The target is a peptidoglycan-binding domain-containing protein from Actinophytocola sp.

Target sequence: MADEPDLELGASSEWVSYLQQMLNHHYGQLVVEEHGSYDEATASAVAHFRQQNGLPEGEHVDFVFWDALLGR

Starting nanobody (both chains are numbered sequentially): QVQLQESGGGLVQAGGSLRLSCAASGSISDNYTMTWYRQAPGKQREWVATMLSEDIKTYASSVEGRFTLSRDNAKNTVYLQMNSLKPEDTAVYYCNLFQGKESYWGQGTQVTVSS

In silico complex, binder last:
Amino acid sequence: MADEPDLELGASSEWVSYLQQMLNHHYGQLVVEEHGSYDEATASAVAHFRQQNGLPEGEHVDFVFWDALLGR
Amino acid sequence: QVQLQESGGGLVQAGGSLRLSCAASGSISDNYTMTWYRQAPGKQREWVATMLSEDIKTYASSVEGRFTLSRDNAKNTVYLQMNSLKPEDTAVYYCNLFQGKESYWGQGTQVTVSS
């Protein structure tokens, strides 16, 4: 029940840093800086992940996104 | 097997522009990413920009607004347009192609920006 938080452009937190690390892991190379600020690069990588995995379009992170990213 | 060839590097004055090319040959899939990295002498390799798809590109904060990715699908070539160059952009620029969980690297092209 306690899940990863929703995140969007402009957020700053350790959760954003974790998101960025998991995105780079997913892509097998660096696609974002892992600095904990949800910047344009992070939003673009999220949008691409959503498209790649058949998720509803968007640049935000929600529980559906976390489930797909983390393999749950 | 994939081979990458970078080109377009050179010497340019600060404020100038260069366009780098990364041409891929060999067994290229429809689902690859192409990434530019750079490495200045004595420093760690730095991420510059990634072409995730023709429509979706990501940039390091240090180059956003100045560098632009594009590609020519018919030639399997990705371009890095570098504008408003600064001395701190001086580095060897490498392209990387990632497909099928494997990375392929070019040999690099030198970019030197004089003040």

All structures and binding effects here are model predictions, so experiments could show something different.

The first mutant changes the binder's Asn31 to Phe and Ser53 to Asn, and against the starting design it likely loses heavily on binding. Asn31 in CDR1 has no stable contact, and Ser53 in CDR2 only grazes the target's His48. The mutant cannot be placed reliably on the target, which those sparse contacts don't explain. The starting design remains the parent sequence, the best so far on which each mutant is built.

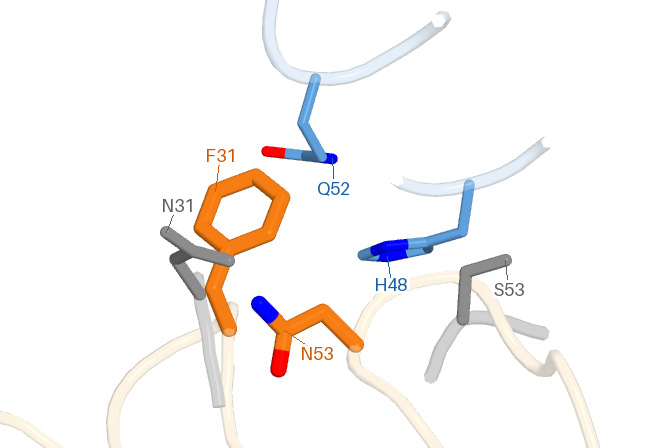
Ser53 to Asn and Asn31 to Phe near the target's His48 and Gln52, with old side chains gray, new ones orange and target residues blue. Here and below, any dashes link polar atoms that lie close in one sampled model; the text follows the consensus of the predictions, so the two can differ.

For Thr50 to Asp with Ser53 to Lys, the predicted effect on affinity is strongly detrimental. Thr50 in CDR2 hydrogen-bonds to the backbone of the target's Leu30 and packs against Val31. No dependable pose emerges for the mutant. A carboxylate may be costly to bury beside that nonpolar side chain, though Lys53 could also be responsible.

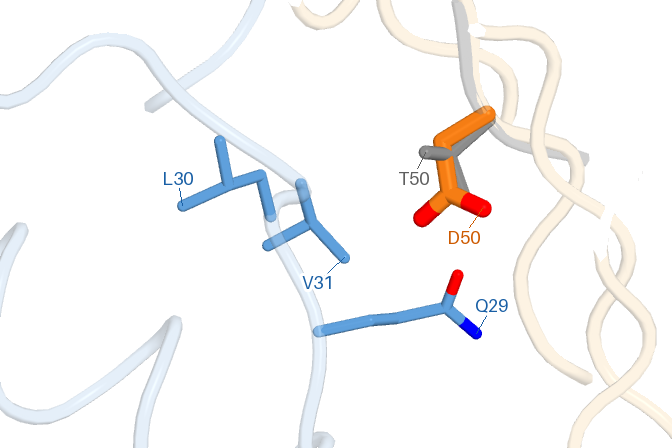
Thr50 to Asp, overlaid on the parent's pose, with the target's Gln29, Leu30 and Val31.

The mutant with Ser53 to Tyr and Lys57 to Ser is expected to lose much of its affinity. These CDR2 residues originally just brush the target's His48 and Ser44, respectively, yet the new complex is unresolved. Space around position 53 may be limited, but the contacts offer no clear cause.

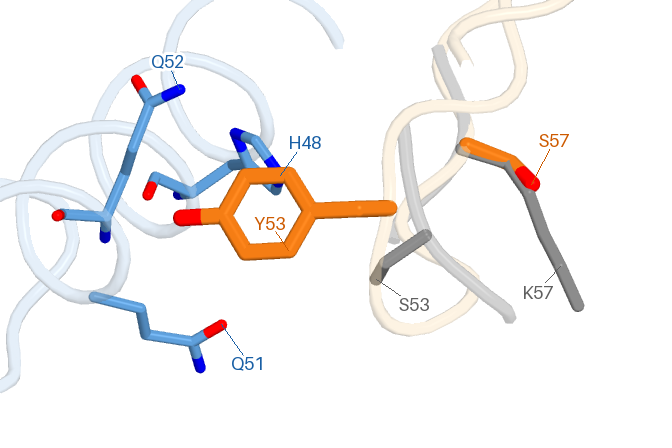
Ser53 to Tyr and Lys57 to Ser, overlaid on the parent's pose, near the target's His48, Gln51 and Gln52.

As far as predicted binding goes, Thr33 to Gly with Phe98 to Ser is detrimental. Thr33 in CDR1 hydrogen-bonds to the target's Gln29, while Phe98 in CDR3 rests on Tyr27 and Gly28. Both replacements merely skim Gln29. The binder's Tyr37 also loses its bond to the Leu30 backbone, and its Leu52 trades Ala45 for Val31. Serine probably cannot replace the packing surface of a ring.

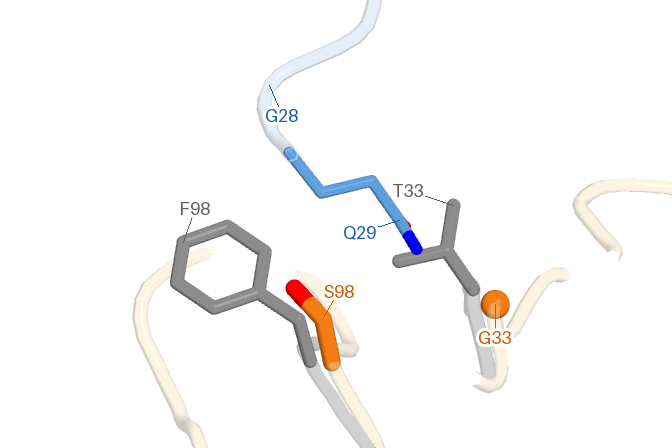
Phe98 to Ser and Thr33 to Gly by the target's Gly28 and Gln29, with the parent overlaid on the new pose.

With Leu52 to Lys and Phe98 to Trp, the modelled hold on the target is far looser than the parent's. Leu52 in CDR2 nestles among the target's Tyr27, Ala45 and His48, and its backbone hydrogen-bonds to His48. The mutant has no trustworthy pose. A charge in that largely nonpolar patch is a plausible cause, although the effect of Trp98 is not separated out.

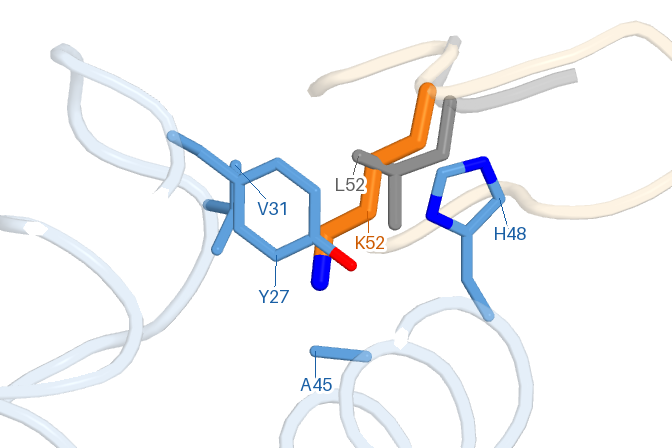
Leu52 to Lys, overlaid on the parent's pose, among the target's Tyr27, Val31, Ala45 and His48.

Under Thr33 to Arg and Ile56 to Phe, interaction with the target is predicted to be strongly disfavoured. In the parent, Thr33 bonds to the target's Gln29, and Ile56 in CDR2 lies against Ser44 and His48 on a helix. Both replacements are bulkier, so crowding could be why no convincing complex appears.

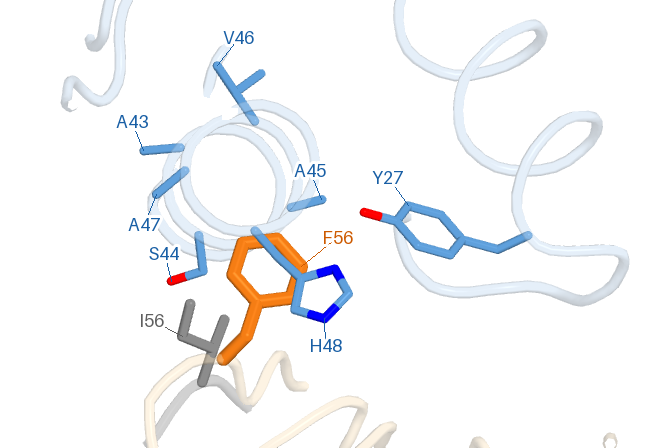
Ile56 to Phe, overlaid on the parent's pose, beside the target's Tyr27 and the stretch from Ala43 to His48.

Against the parent sequence, Thr33 to Gly with Phe98 to Thr likely loses on binding by a wide margin. The mutations remove the hydroxyl that bonds to the target's Gln29 and the ring that covers Tyr27 and Gly28, and the pose becomes uncertain. With Gly33 alongside, threonine fares even worse than serine at 98, perhaps because branching near the backbone fits poorly there.

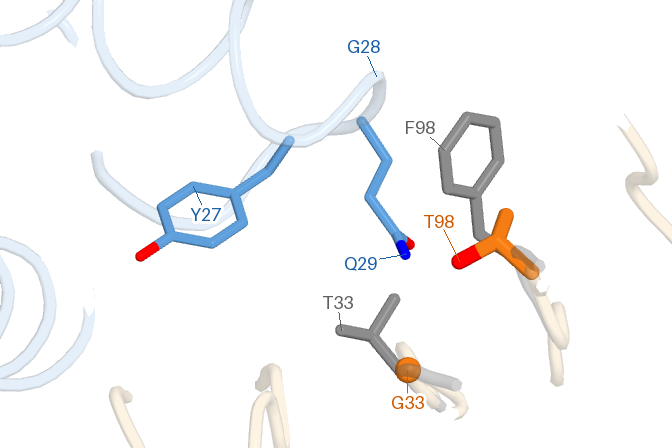
Phe98 to Thr and Thr33 to Gly, overlaid on the parent's pose, by the target's Tyr27, Gly28 and Gln29.

From Asn96 to Arg with Phe98 to Leu, no real effect on affinity is expected. Asn96 in CDR3 hardly reaches the target's Gln29, whereas Arg96 hydrogen-bonds to the Gly28 backbone. Leu98 sits on Gly28 and Gln29, giving up the phenylalanine's contact with Tyr27, and the binder's Tyr37 stops packing on Leu30. The new bond may offset the lost packing. The parent sequence stays unchanged.

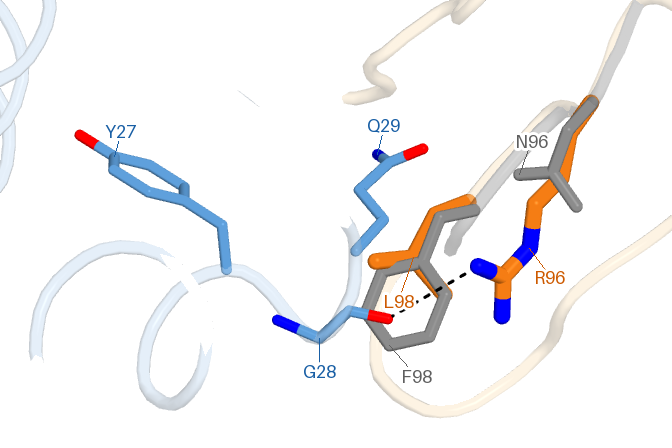
Phe98 to Leu and Asn96 to Arg beside the target's Tyr27, Gly28 and Gln29.

The mutant carrying Ile56 to Leu and Phe98 to Ser is predicted to lose a great deal of affinity. It reshapes the side chain lying on the target's Ser44 and His48, strips the ring from Tyr27 and Gly28, and yields no reliable pose. Leucine looks like a mild substitution, but disturbing two packing sites together may be too much.

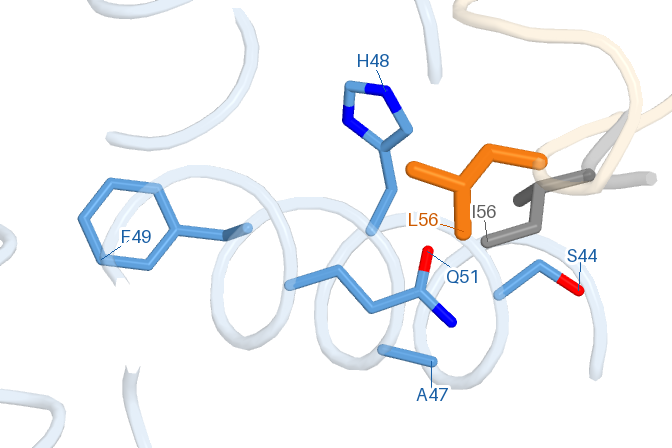
Ile56 to Leu, overlaid on the parent's pose, near the target's Ser44, Ala47, His48, Phe49 and Gln51.

For binding the target, Asn96 to Ile with Ser103 to Asp is computed to be beneficial. Position 96 loses its faint touch on the target's Gln29, and position 103, also in CDR3, has no lasting contact before or after. Elsewhere, the binder's Leu52 swaps Ala45 for Val31, and its Tyr37 loses the bond to the Leu30 backbone. The contacts don't account for the gain, which might come from the shape of CDR3. Both mutations enter the parent sequence.

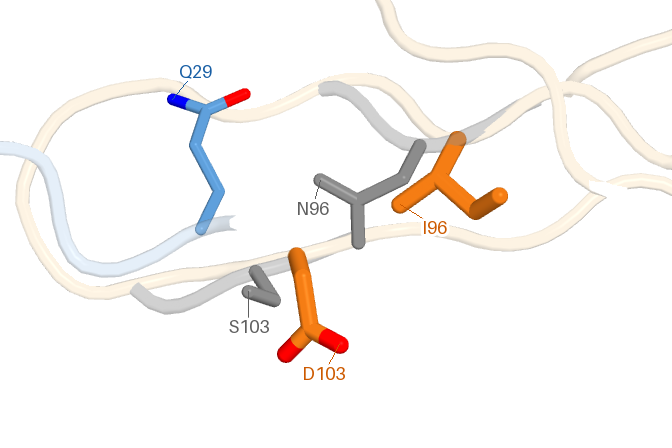
Asn96 to Ile and Ser103 to Asp with the target's Gln29.

Judged against this new parent, the mutant with Ser53 to Gln and Phe98 to Trp has a much looser predicted hold. Gln53 packs against the target's His48, which serine only grazed. Trp98 covers Gly28 and Gln29, where Phe98 in this parent rests on Gln29. Added contact evidently need not mean a better fit, and the cause of the loss is unclear.

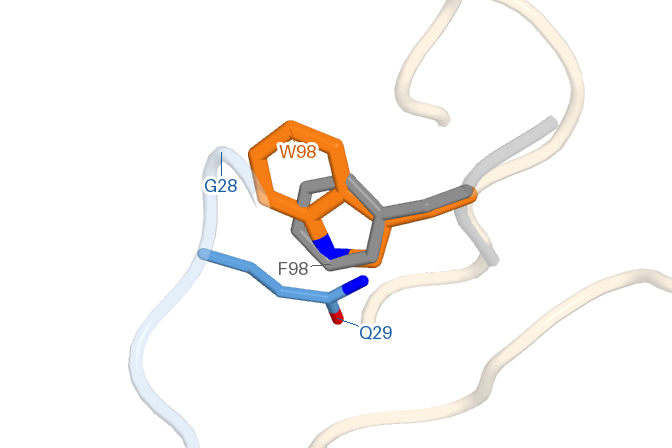
Phe98 to Trp against the target's Gly28 and Gln29.

With Thr33 to Gly and Phe98 to Trp, the modelled interaction is favoured. Gly33 gives up threonine's hydrogen bond to the target's Gln29, and Trp98 spans Tyr27 as well as Gln29. The binder's Thr35 also lets go of Gln29, but its Tyr37 now bonds to both Gln29 and the Leu30 backbone, and its Leu52 regains Ala45.

Trp98 accompanied large predicted losses when paired with Lys52 or Gln53, as Gly33 accompanied losses with Ser98 or Thr98, so the pairing seems to matter. Glycine may leave room for the larger ring to settle onto Tyr27. Both mutations join the parent sequence, in which Asp103 now also hydrogen-bonds to Gln29.

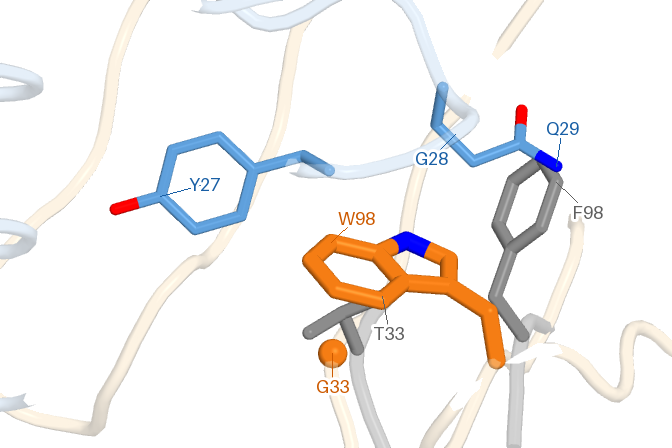
Phe98 to Trp and Thr33 to Gly beside the target's Tyr27, Gly28 and Gln29.

Against the updated parent, Trp98 to Ile with Asp103 to Ser likely loses badly on binding. This removes both the indole lying on the target's Tyr27 and Gln29 and the carboxylate bonded to Gln29, and no credible pose remains. Isoleucine and serine are probably too small to hold that part of the target.

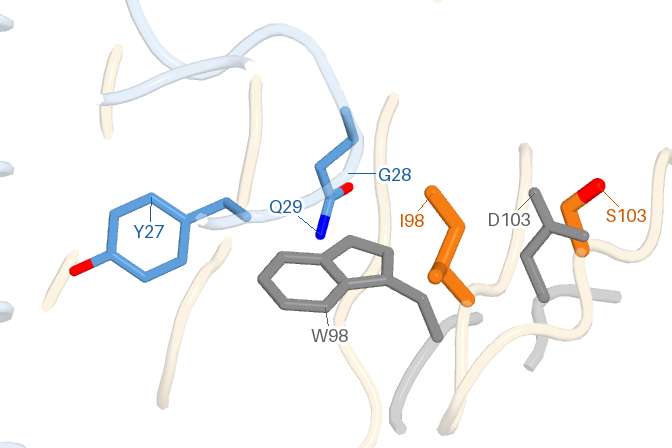
Trp98 to Ile and Asp103 to Ser near the target's Tyr27, Gly28 and Gln29.

The expected effect of Thr50 to Val with Tyr59 to Leu on affinity is severely detrimental. Valine matches threonine's shape but lacks its hydroxyl, the likely partner for the target's Leu30 backbone. Tyr59 in CDR2 has only a glancing contact with Ala41. The mutant's placement is uncertain, and I suspect the missing hydroxyl, though Tyr59 may support the nanobody's own structure.

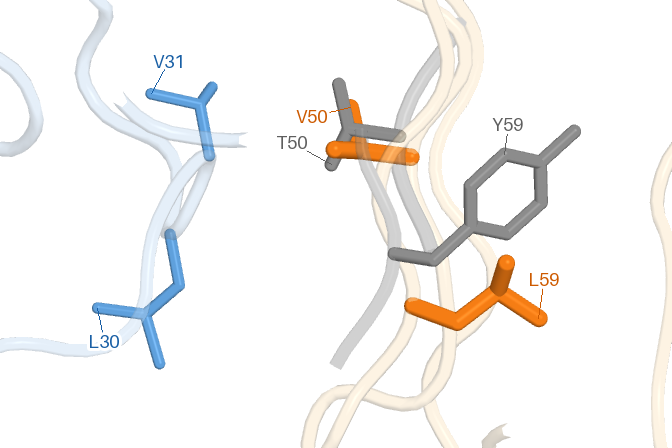
Thr50 to Val and Tyr59 to Leu with the target's Leu30 and Val31.

The mutant with Leu52 to Ala and Thr58 to Tyr is predicted to lose affinity sharply. Leu52 by now touches the target's Tyr27, Val31, Ala45 and His48, while Thr58 in CDR2 bonds to the Val31 backbone and packs against Ala41. No firm pose is found. Alanine would probably leave a hollow, and tyrosine may be too long for threonine's spot.

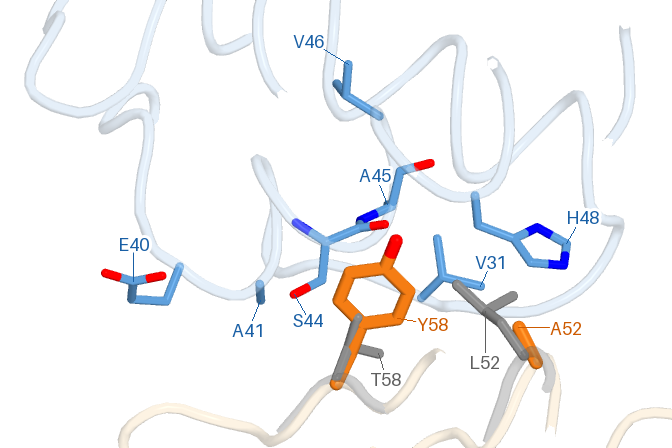
Thr58 to Tyr and Leu52 to Ala, overlaid on the parent's pose, with target residues including Val31, Ala41, Ala45 and His48.

In terms of computed binding, Ser53 to Leu with Asp103 to Trp is highly detrimental. Two small polar residues become bulky hydrophobic ones, one at the edge of the target's His48 and the other where aspartate bonds to Gln29. The complex cannot be modelled with confidence. Every replacement of Ser53 has come with a large predicted loss, though always alongside another mutation.

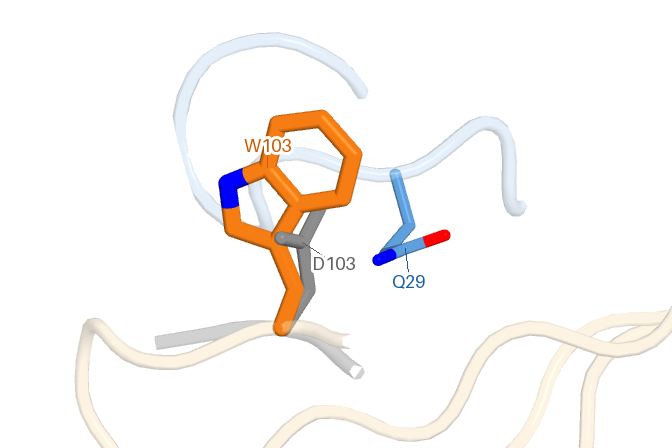
Asp103 to Trp next to the target's Gln29.

With Ile56 to Gln and Trp98 to Leu, the predicted hold is looser than the parent's. Gln56 keeps the contacts with the target's Ser44 and His48 and adds Ala47, while Leu98 keeps Gln29 but loses Tyr27. Gln29 changes hydrogen-bond partners, from the binder's Tyr37 and Asp103 to its Thr35 and Leu97 backbone. The new bonds apparently don't make up for the lost ones, the missing ring or a more polar residue at 56.

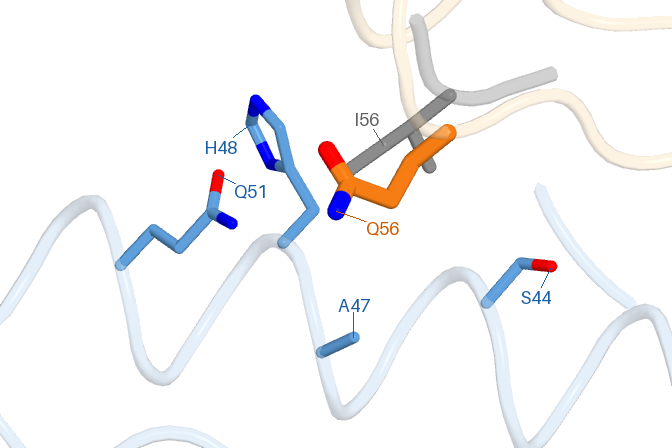
Ile56 to Gln alongside the target's Ser44, Ala47, His48 and Gln51.

Under Thr58 to Val and Ile96 to Lys, the interaction is expected to be heavily disfavoured. Valine has no hydroxyl to stand in for that of Thr58, which bonds to the target's Val31 backbone, and lysine puts a charge where Ile96 lightly touches Gln29. The pose is left undetermined. Arg96 was tolerated in an earlier background, so the lost hydroxyl is the likelier suspect.

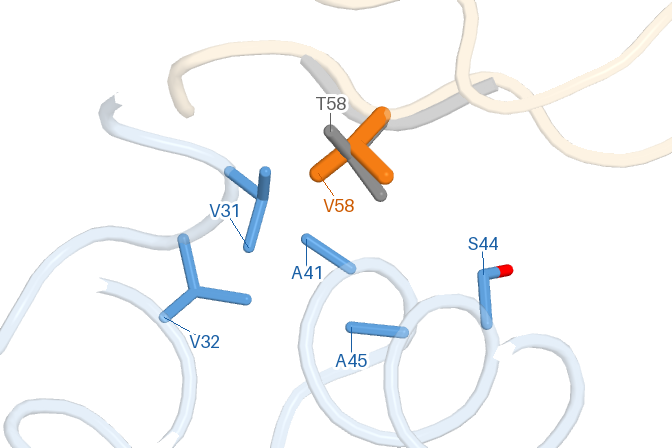
Thr58 to Val, overlaid on the parent's pose, near the target's Val31, Val32, Ala41, Ser44 and Ala45.

Against the parent sequence, Thr50 to Leu with Leu52 to Ile likely loses heavily on binding. Leu50 lacks the hydroxyl to bond with the target's Leu30 backbone, and Ile52 moves the branch point of a side chain fitted among Tyr27, Val31, Ala45 and His48. No reliable complex results, suggesting that hydrophobicity alone is not enough here.

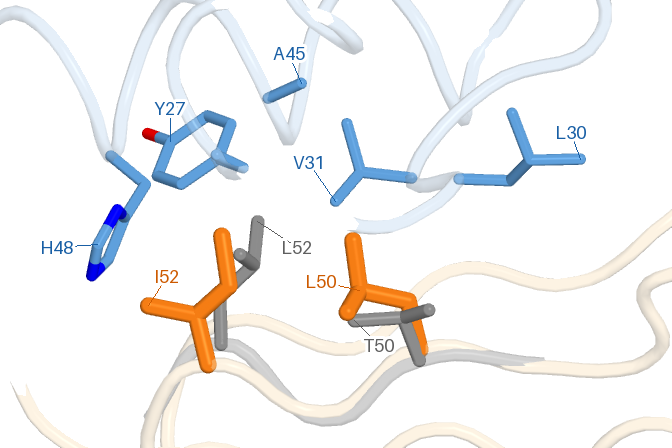
Leu52 to Ile and Thr50 to Leu, overlaid on the parent's pose, among the target's Tyr27, Leu30, Val31, Ala45 and His48.

The best design overall carries Thr33 to Gly, Asn96 to Ile, Phe98 to Trp and Ser103 to Asp. It has a confidently modelled interface and is predicted to bind far better than the start.

Final sequence: QVQLQESGGGLVQAGGSLRLSCAASGSISDNYGMTWYRQAPGKQREWVATMLSEDIKTYASSVEGRFTLSRDNAKNTVYLQMNSLKPEDTAVYYCILWQGKEDYWGQGTQVTVSS

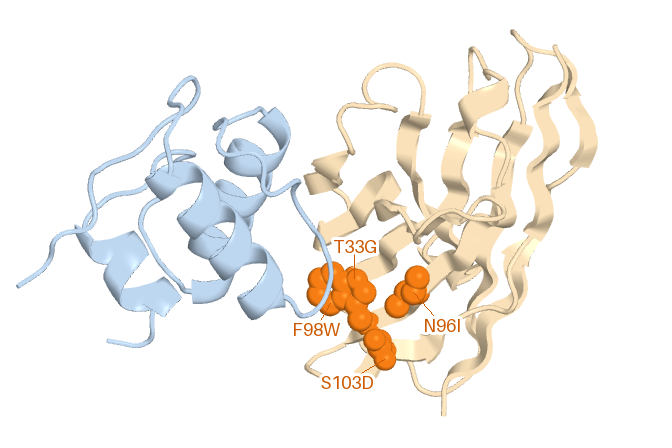
The whole final complex, with the target pale blue, the binder pale orange and side chains that differ from the start as orange spheres.

The predictions favour a binder that grips the target's loop from Gln29 to Glu33 and covers the neighbouring helix. The framework, never mutated here, supplies much of that grip: Tyr37 and Trp47 bond to the target's Leu30 backbone, Trp47 packs along Leu30 to Glu33, and Ser61 bonds to Glu33. In CDR2, the preference is for small hydroxyl-bearing threonines at 50 and 58 to meet the loop's backbone, leucine at 52 for the patch between Tyr27, Val31, Ala45 and His48, and isoleucine at 56 against Ser44 and His48. Over the target's Tyr27 and Gln29, the best combination is a large aromatic ring at 98 with glycine at 33, isoleucine at 96 and an aspartate at 103 to accept a hydrogen bond.

The same predictions argue against charging or reshaping positions 50 and 52, removing the hydroxyls at 50 and 58, enlarging Ser53, or putting a small residue at 98. Since every mutant changes two residues, these preferences are inferred from pairs, and no single mutation's effect is isolated.